# Nanobody substitutions at the surface of a four-helix bundle protein

The target is a four-helix bundle protein from a Chloroflexota bacterium, possibly one domain of a longer chain. Its site combines a helical surface with a loop near the N-terminus.

Target sequence: MAEKRMVPGKKDVPYDLRERTFLYSVWAIKWVRTLPRDLATQIAARQFLESATSVGSNVEEADGADTQKDRVYKWTLSRKEAREARYWTRVICASGSDSTEGRALEQESTELVNILSALIRKGRSSLNAV

Starting nanobody (VHH): QVQLQESGGGLVQAGGSLRLSCAKSGRTLGPYAVGWFRQAPGKEREFVAAIIWISGITNYADSVKGRFTILRDKGMNTAYLQMNSLEPEDTAVYYCAANIFDDDAAKYKYFWGQGTQVTVSS

The two are predicted to dock like this:
């Protein structure tokens, strides 16, 4: 889907964050399935997965928000979840399940935090312009 | 200000290989995806290959599957297109494109390179 949207001449891709966070959720599910099945790992994986999938659900709620204030609020919730997912990814990798894929998921959660921070900053600026 | 610079084009005999490079400059967020497009004389620009930057998931046009491989080196901020078993029909200007979040505008934008010529002789 996202690769096909790289057509010549396209200058605005307003749903790329939605697609990116959707794919992040799918990736999170697939990664969790590869992790060891011991109790400790599974408890950490559950926490990771709940947070990781909530990033995209809050982005979807922001897209449907009736006001800019509500949109910014949903973005702050999404960023909170991205930060938590990043933390749990780091815990899993540091506690015996280090992997190239886990480190890539940590990097993606960092990118999502940065993107959401920019959206929140701009959204707050437009709300305070009075 | 993001800039993309292609290199590695040239003249090659049919059956030969080339590797194109696309370097991103500028200290911004990494791209969501990087892709290669091509445009032959008298034809519309067409999709060749793309890679999701962080995950490494790839997609290819049917006409190049099995012959071309898109790669990336996140440390060097560079994407590559390895083109093997080149045919005269692959002759085109090849463009690198990236979908990058512009944090000042708070939106995704497409960025395009200048293009590099690939000519495959029979």
């Amino acid at each position: 889907m996202a690769e096909k949207r790289m057509v010549p001449g396209k200058k605005d891709v307003p749903y790329d964050l939605r697609e990116r966070t959707f794919l992040y959720s799918v990736w999170a599910i697939k990664w969790v399935r590869t992790l060891p099945r011991d109790l400790a790992t599974q408890i950490a994986a559950r926490q990771f997965l709940e947070s990781a999938t909530s990033v995209g659900s809050n982005v979807e709620e922001a897209d449907g928000a009736d006001t800019q204030k509500d949109r910014v609020y949903k973005w702050t919730l999404s960023r909170k979840e991205a930060r938590e997912a990043r933390y749990w990814t780091r815990v899993i990798c540091a506690s015996g399940s280090d992997s190239t894929e886990g480190r890539a998921l940590e990097q993606e959660s960092t990118e999502l935090v940065n993107i959401l921070s920019a959206l929140i900053r701009k959204g707050r600026s437009s709300l305070n312009a009075v | 200000q993001v800039q993309l610079q292609e290199s590695g084009g040239g003249l090659v005999q049919a059956g030969g290989s080339l590797r194109l490079s696309c370097a991103k400059s500028g200290r911004t967020l990494g791209p969501y995806a990087v892709g290669w497009f091509r445009q032959a004389p008298g034809k519309e620009r067409e999709f060749v290959a793309a890679i999701i930057w962080i995950s490494g998931i790839t997609n290819y046009a049917d006409s190049v599957k099995g012959r071309f491989t898109i790669l990336r080196d996140k440390g060097m901020n560079t994407a590559y297109l390895q083109m093997n078993s080149l045919e005269p029909e692959d002759t085109a200007v090849y463009y690198c494109a990236a979908n990058i979040f512009d944090d000042d505008a708070a939106k995704y934008k497409y960025f395009w390179g200048q293009g590099t010529q690939v000519t495959v002789s029979s």

Residues are numbered sequentially along each chain, without an antibody numbering scheme. All structures and effects on binding are computed, not measured. Each variant is made from the running best, initially the starting nanobody, and compared with it.

Variant 1. K107R+Y108W, in CDR3, is predicted to impair binding severely. Binder K107 has no steady contact beforehand, whereas binder Y108 lies against target D16 and hydrogen-bonds to target R20. Tryptophan lacks tyrosine's hydroxyl and needs more room, which may matter, but the variant cannot be placed reliably and the two effects cannot be separated.

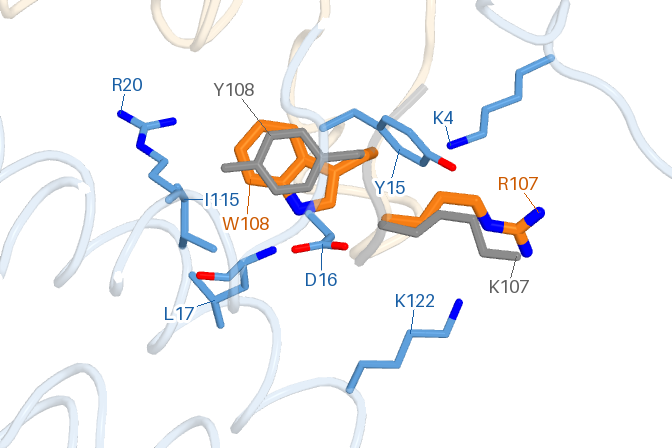
Y108W+K107R near target D16, R20 and K122, with old side chains gray, new ones orange and target residues blue. Throughout, dashed lines are the polar contacts of just the one model drawn; some don't hold up in repeat predictions, and the text doesn't count them.

Variant 2. Y110F leaves predicted binding essentially unchanged and is not kept. In CDR3, binder Y110 hydrogen-bonds to the backbone of target R5 and M6 and touches both, along with V13. Phenylalanine loses these bonds and rests on target E3 and M6. As the pose shifts, the backbone of binder G30 bonds to target R20 and E111, possibly compensating.

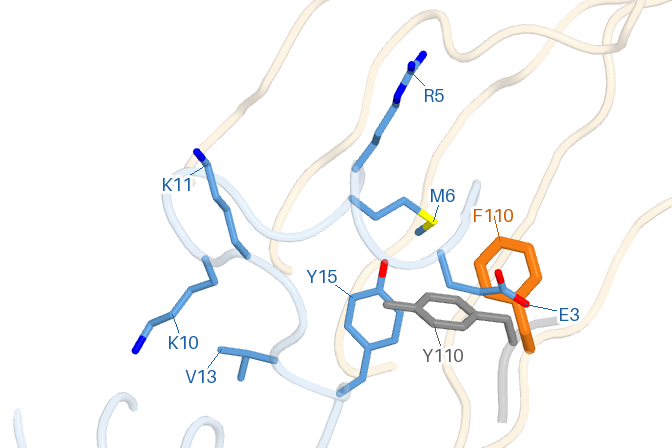
Y110F beside target E3, R5, M6 and V13.

Variant 3. I54L+Y108R ranks far lower. The original I54, in binder CDR2, contacts target W27, A104, Q107 and E108. Leucine alters the branching there, while arginine at 108 could bring a positive charge close to target R20. Without a dependable model of the complex, either explanation is conjecture.

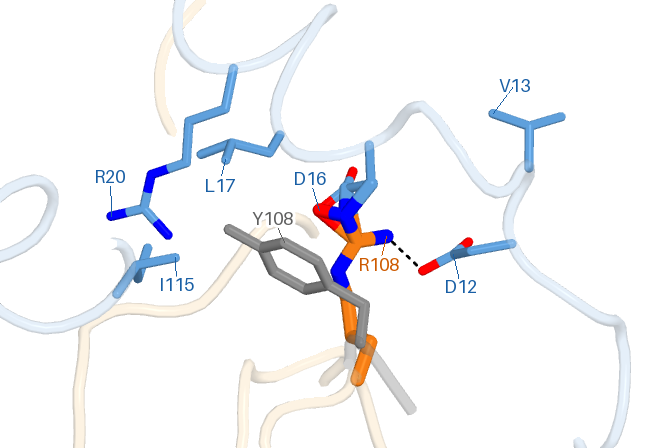
Y108R with target D16, L17 and R20.

Variant 4. N59H+Y108L is expected to reduce affinity. Binder N59, in CDR2, only grazes target E3, so the more obvious loss is the tyrosine, whose hydrogen bond to target R20 leucine cannot reproduce. The new contacts are too uncertain to confirm this.

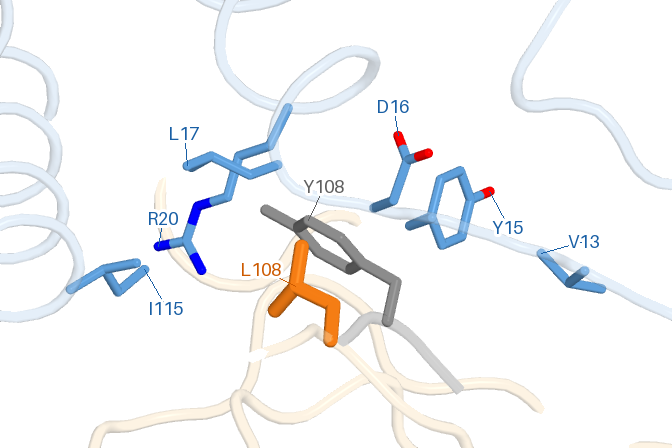
Y108L among target Y15, D16 and R20.

Variant 5. For N59D+Y108R, a large reduction in affinity is expected, again with no settled binding mode. Every variant replacing binder Y108 has so far ranked lower, which suggests that the tyrosine matters, although each carries a second substitution.

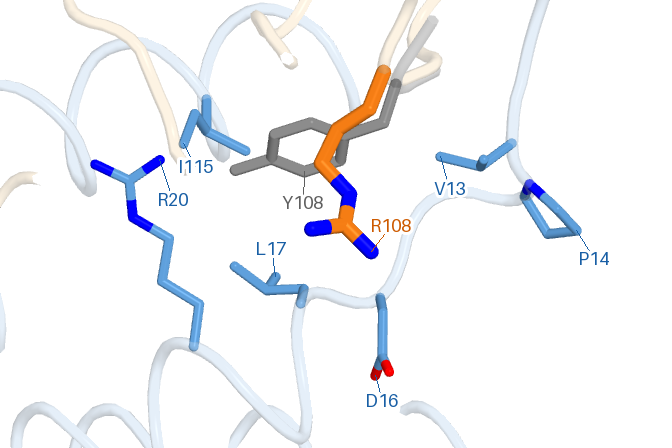
Y108R near target P14, D16 and R20.

Variant 6. G35D+N59Y ranks about level, and the starting nanobody remains the running best. Binder position 35, in CDR1, scarcely reaches target M6 with either residue. The larger Y59 extends to target V13, and binder Y32 gains target L23, but binder F37 leaves target M6. These changes may offset one another.

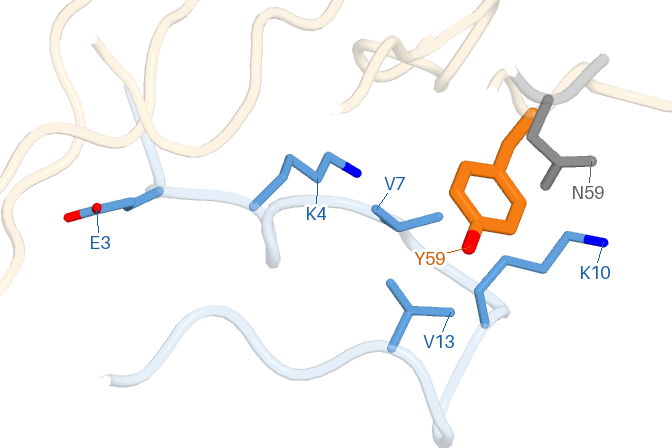
N59Y beside target E3 and V13.

Variant 7. N99K+A105W, in CDR3, is predicted to impair binding. Binder N99 only brushes target M6, whereas K99 forms a salt bridge with target D16. Binder W105 merely retains alanine's backbone hydrogen bond to target K122. The pose moves and binder I54 and S55 lose helical contacts, which may outweigh the new charge pair.

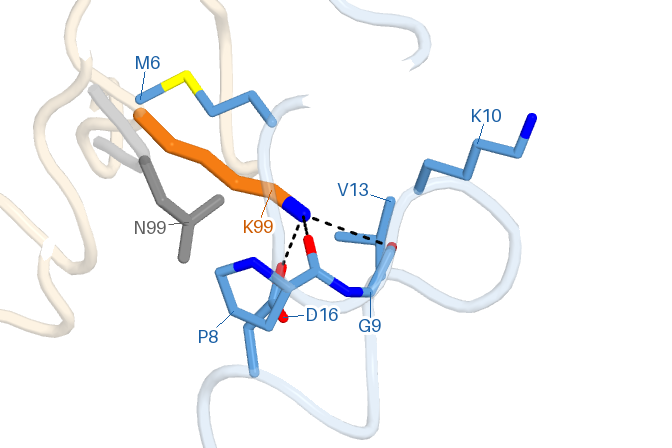
N99K with target M6 and D16.

Variant 8. Y110I is predicted to improve binding and becomes the running best. Isoleucine gives up the tyrosine's contacts with target R5, M6 and V13 and touches target E3. In the shifted pose, binder N99 settles against target M6, while binder F101 loses target A118. Since phenylalanine makes no difference, a smaller, branched side chain may suit the loop better than a ring, though the contacts alone do not explain the gain.

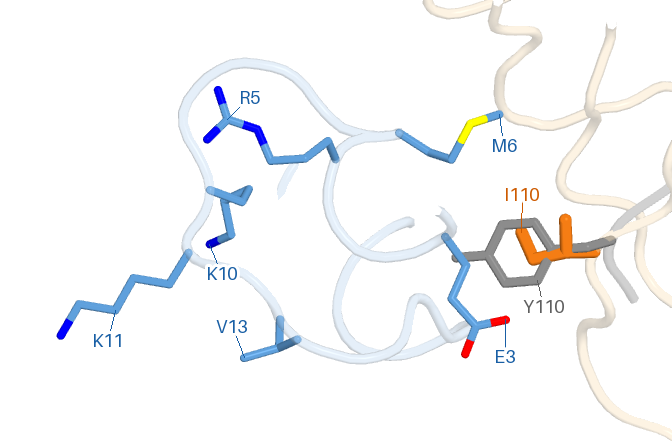
Y110I beside target E3, R5 and M6.

Variant 9. Y32D+N99S ranks lower. In CDR1, binder Y32 trades packing against target V7, Y15 and R20 for an aspartate salt bridge to R20. Binder position 99 trades packing against target M6 and Y15 for a hydrogen bond to the Y15 backbone. The nanobody repositions, separating its L29, I54 and K74 from target N114, A104 and Q107, respectively. In this setting, the polar gains apparently do not cover the losses.

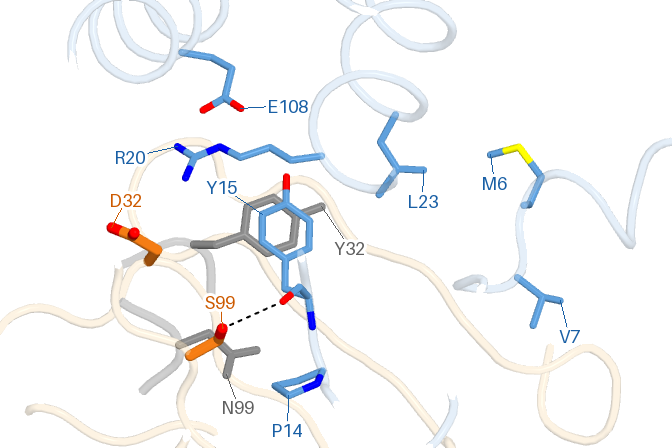
Y32D+N99S near target M6, Y15 and R20.

Variant 10. N99S+D103L is expected to enhance affinity and is carried forward. Binder S99 now hydrogen-bonds to target D16. Binder D103, in CDR3, is at the fringe of target A118, R121 and K122, whereas L103 lies against target N114, plausibly replacing a poorly used charge with useful packing. The pose also shifts, bonding the backbone of binder G30 to target R20. Neither substitution can be credited alone.

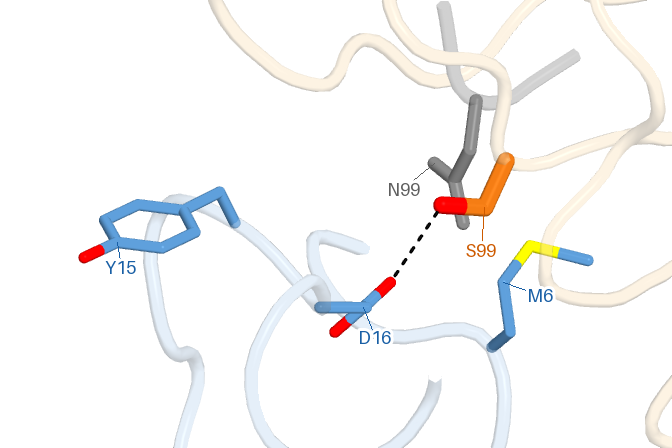
N99S with target M6, Y15 and D16.

Variant 11. G30S+Y32D, in CDR1, ranks far higher and becomes the running best. Binder S30 keeps glycine's backbone bonds to target R20 and E111 and adds a side-chain bond to E111. Binder Y32 rests on target D16 and E19; D32 instead touches target Y15, bonds to the D16 backbone and forms a salt bridge with R20. The pose adjusts, bringing binder A33 onto target P14 and framework F37 onto target K11 and D12. The contrast with variant 9 suggests that the aspartate's value depends on the accompanying substitutions and pose.

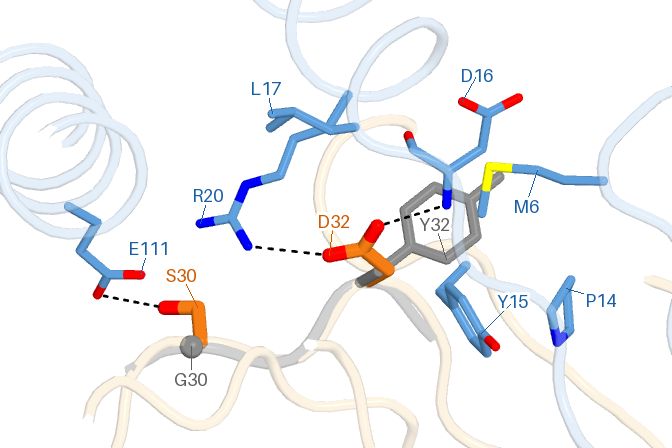
Y32D+G30S among target Y15, D16, R20 and E111.

Variant 12. V34S has no appreciable effect on predicted binding and is set aside. Both side chains at this CDR1 position make only marginal contact with target V13, which probably explains the indifference.

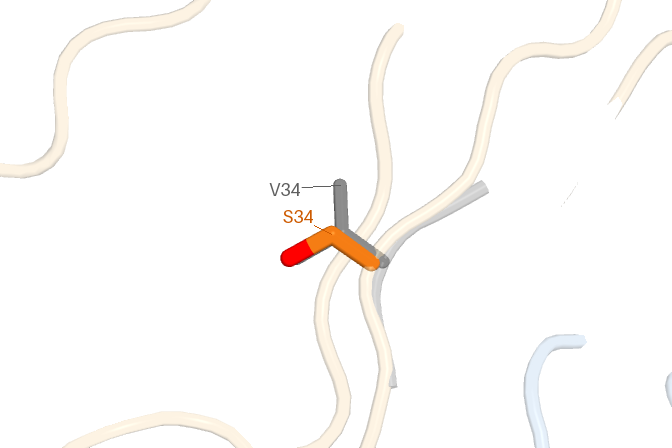
V34S, with no target residue close enough to be drawn.

Variant 13. D32V is predicted to impair binding greatly. Valine touches target Y15 and R20 but can form neither the salt bridge to R20 nor the hydrogen bond to the D16 backbone, and the pose shifts. This single substitution supports the inference that, in this background, binder position 32 contributes through charge and hydrogen bonding.

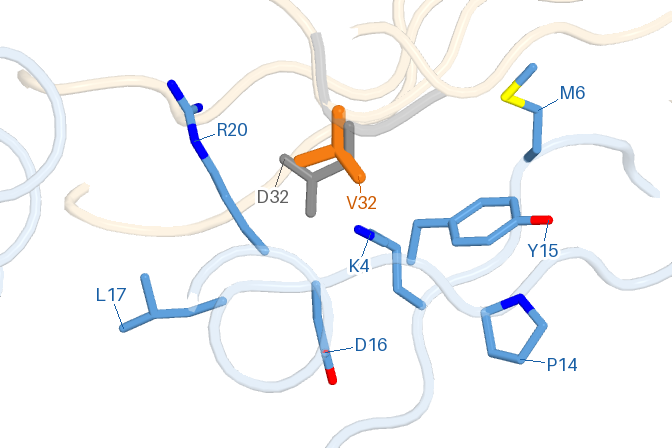
D32V beside target Y15, D16 and R20.

Variant 14. I54V+A97V is expected to reduce affinity. Binder I54 spans target R20, L23, W27 and E108, but the shorter valine retains only W27. In CDR3, binder A97 sits against target V13, whereas the bulkier V97 barely reaches target P8 and V13. Packing thins at both positions, so either could be responsible.

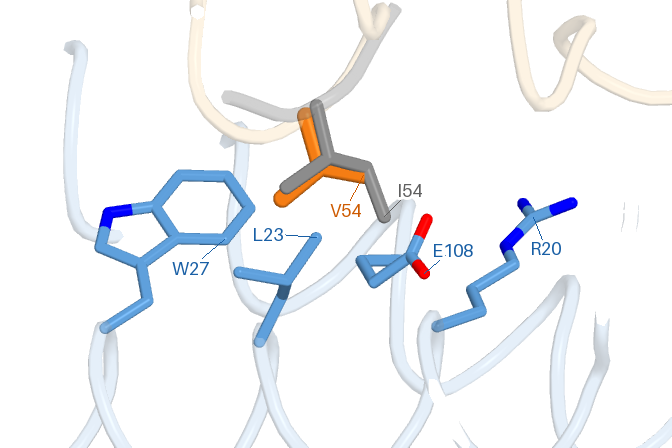
I54V with target R20, L23, W27 and E108.

Variant 15. Y108L, now on its own, ranks lower. Binder Y108 here contacts target Y15 and L17, while leucine keeps only Y15. As the pose moves, binder D32 exchanges its bond to the target D16 backbone for one to target Y15. The ring may therefore both cover the target and help position CDR1.

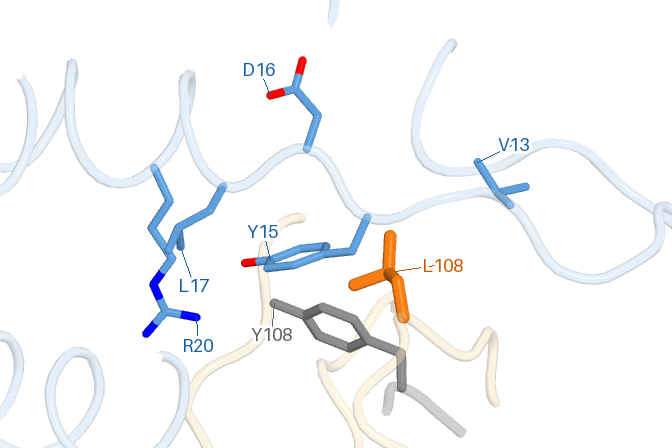
Y108L near target Y15, D16 and L17.

Variant 16. With L29F, affinity is expected to fall. Binder L29, in CDR1, fits against target E111 and I115, but phenylalanine only skims E111. Binder I54 and A97 also lose target E108 and V13, respectively. The rigid ring seems to fit this helical surface less well than leucine.

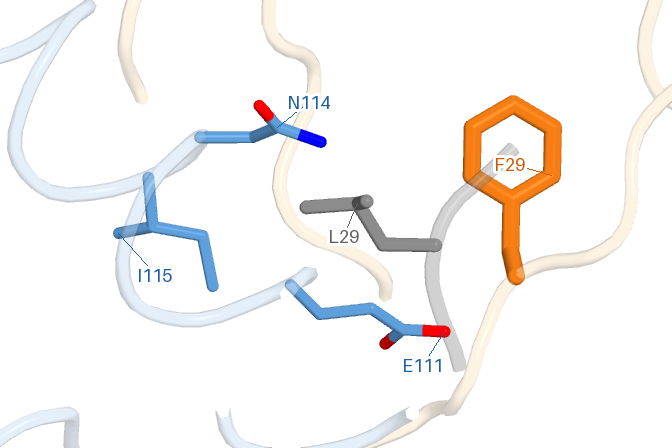
L29F beside target E111, N114 and I115.

The overall best is variant 11, which carries G30S+Y32D+N99S+D103L+Y110I. It ranks far higher than the starting nanobody, and its interface is modelled with confidence.

Final sequence: QVQLQESGGGLVQAGGSLRLSCAKSGRTLSPDAVGWFRQAPGKEREFVAAIIWISGITNYADSVKGRFTILRDKGMNTAYLQMNSLEPEDTAVYYCAASIFDLDAAKYKIFWGQGTQVTVSS

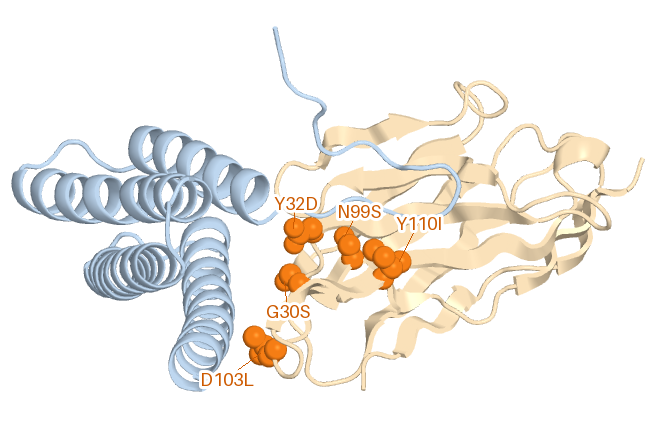
The final complex, with the target pale blue, the binder pale orange and side chains that differ from the start as orange spheres.

The predictions favor a polar center at target R20 and E111: aspartate at binder 32, pairing with R20 and bonding to the D16 backbone, together with serine at 30, bonding to E111. Around it they favor nonpolar coverage of the helices, with binder L29 on target I115, I54 on L23 and W27, and L103 on N114. Binder F101, never varied, covers target I115, A118 and L119. Along the target loop, the preferred design has isoleucine at 110 against D12, V13 and Y15, a small serine at 99 bonding to the P14 backbone, and tyrosine at 108 against Y15 and L17, with framework F37 covering K10 to V13.

The predictions disfavor replacing Y108, valine at 32, phenylalanine at 29 and the I54V+A97V pair. They also caution against judging a salt bridge by itself, since variants that gain one while losing helical packing can still rank lower.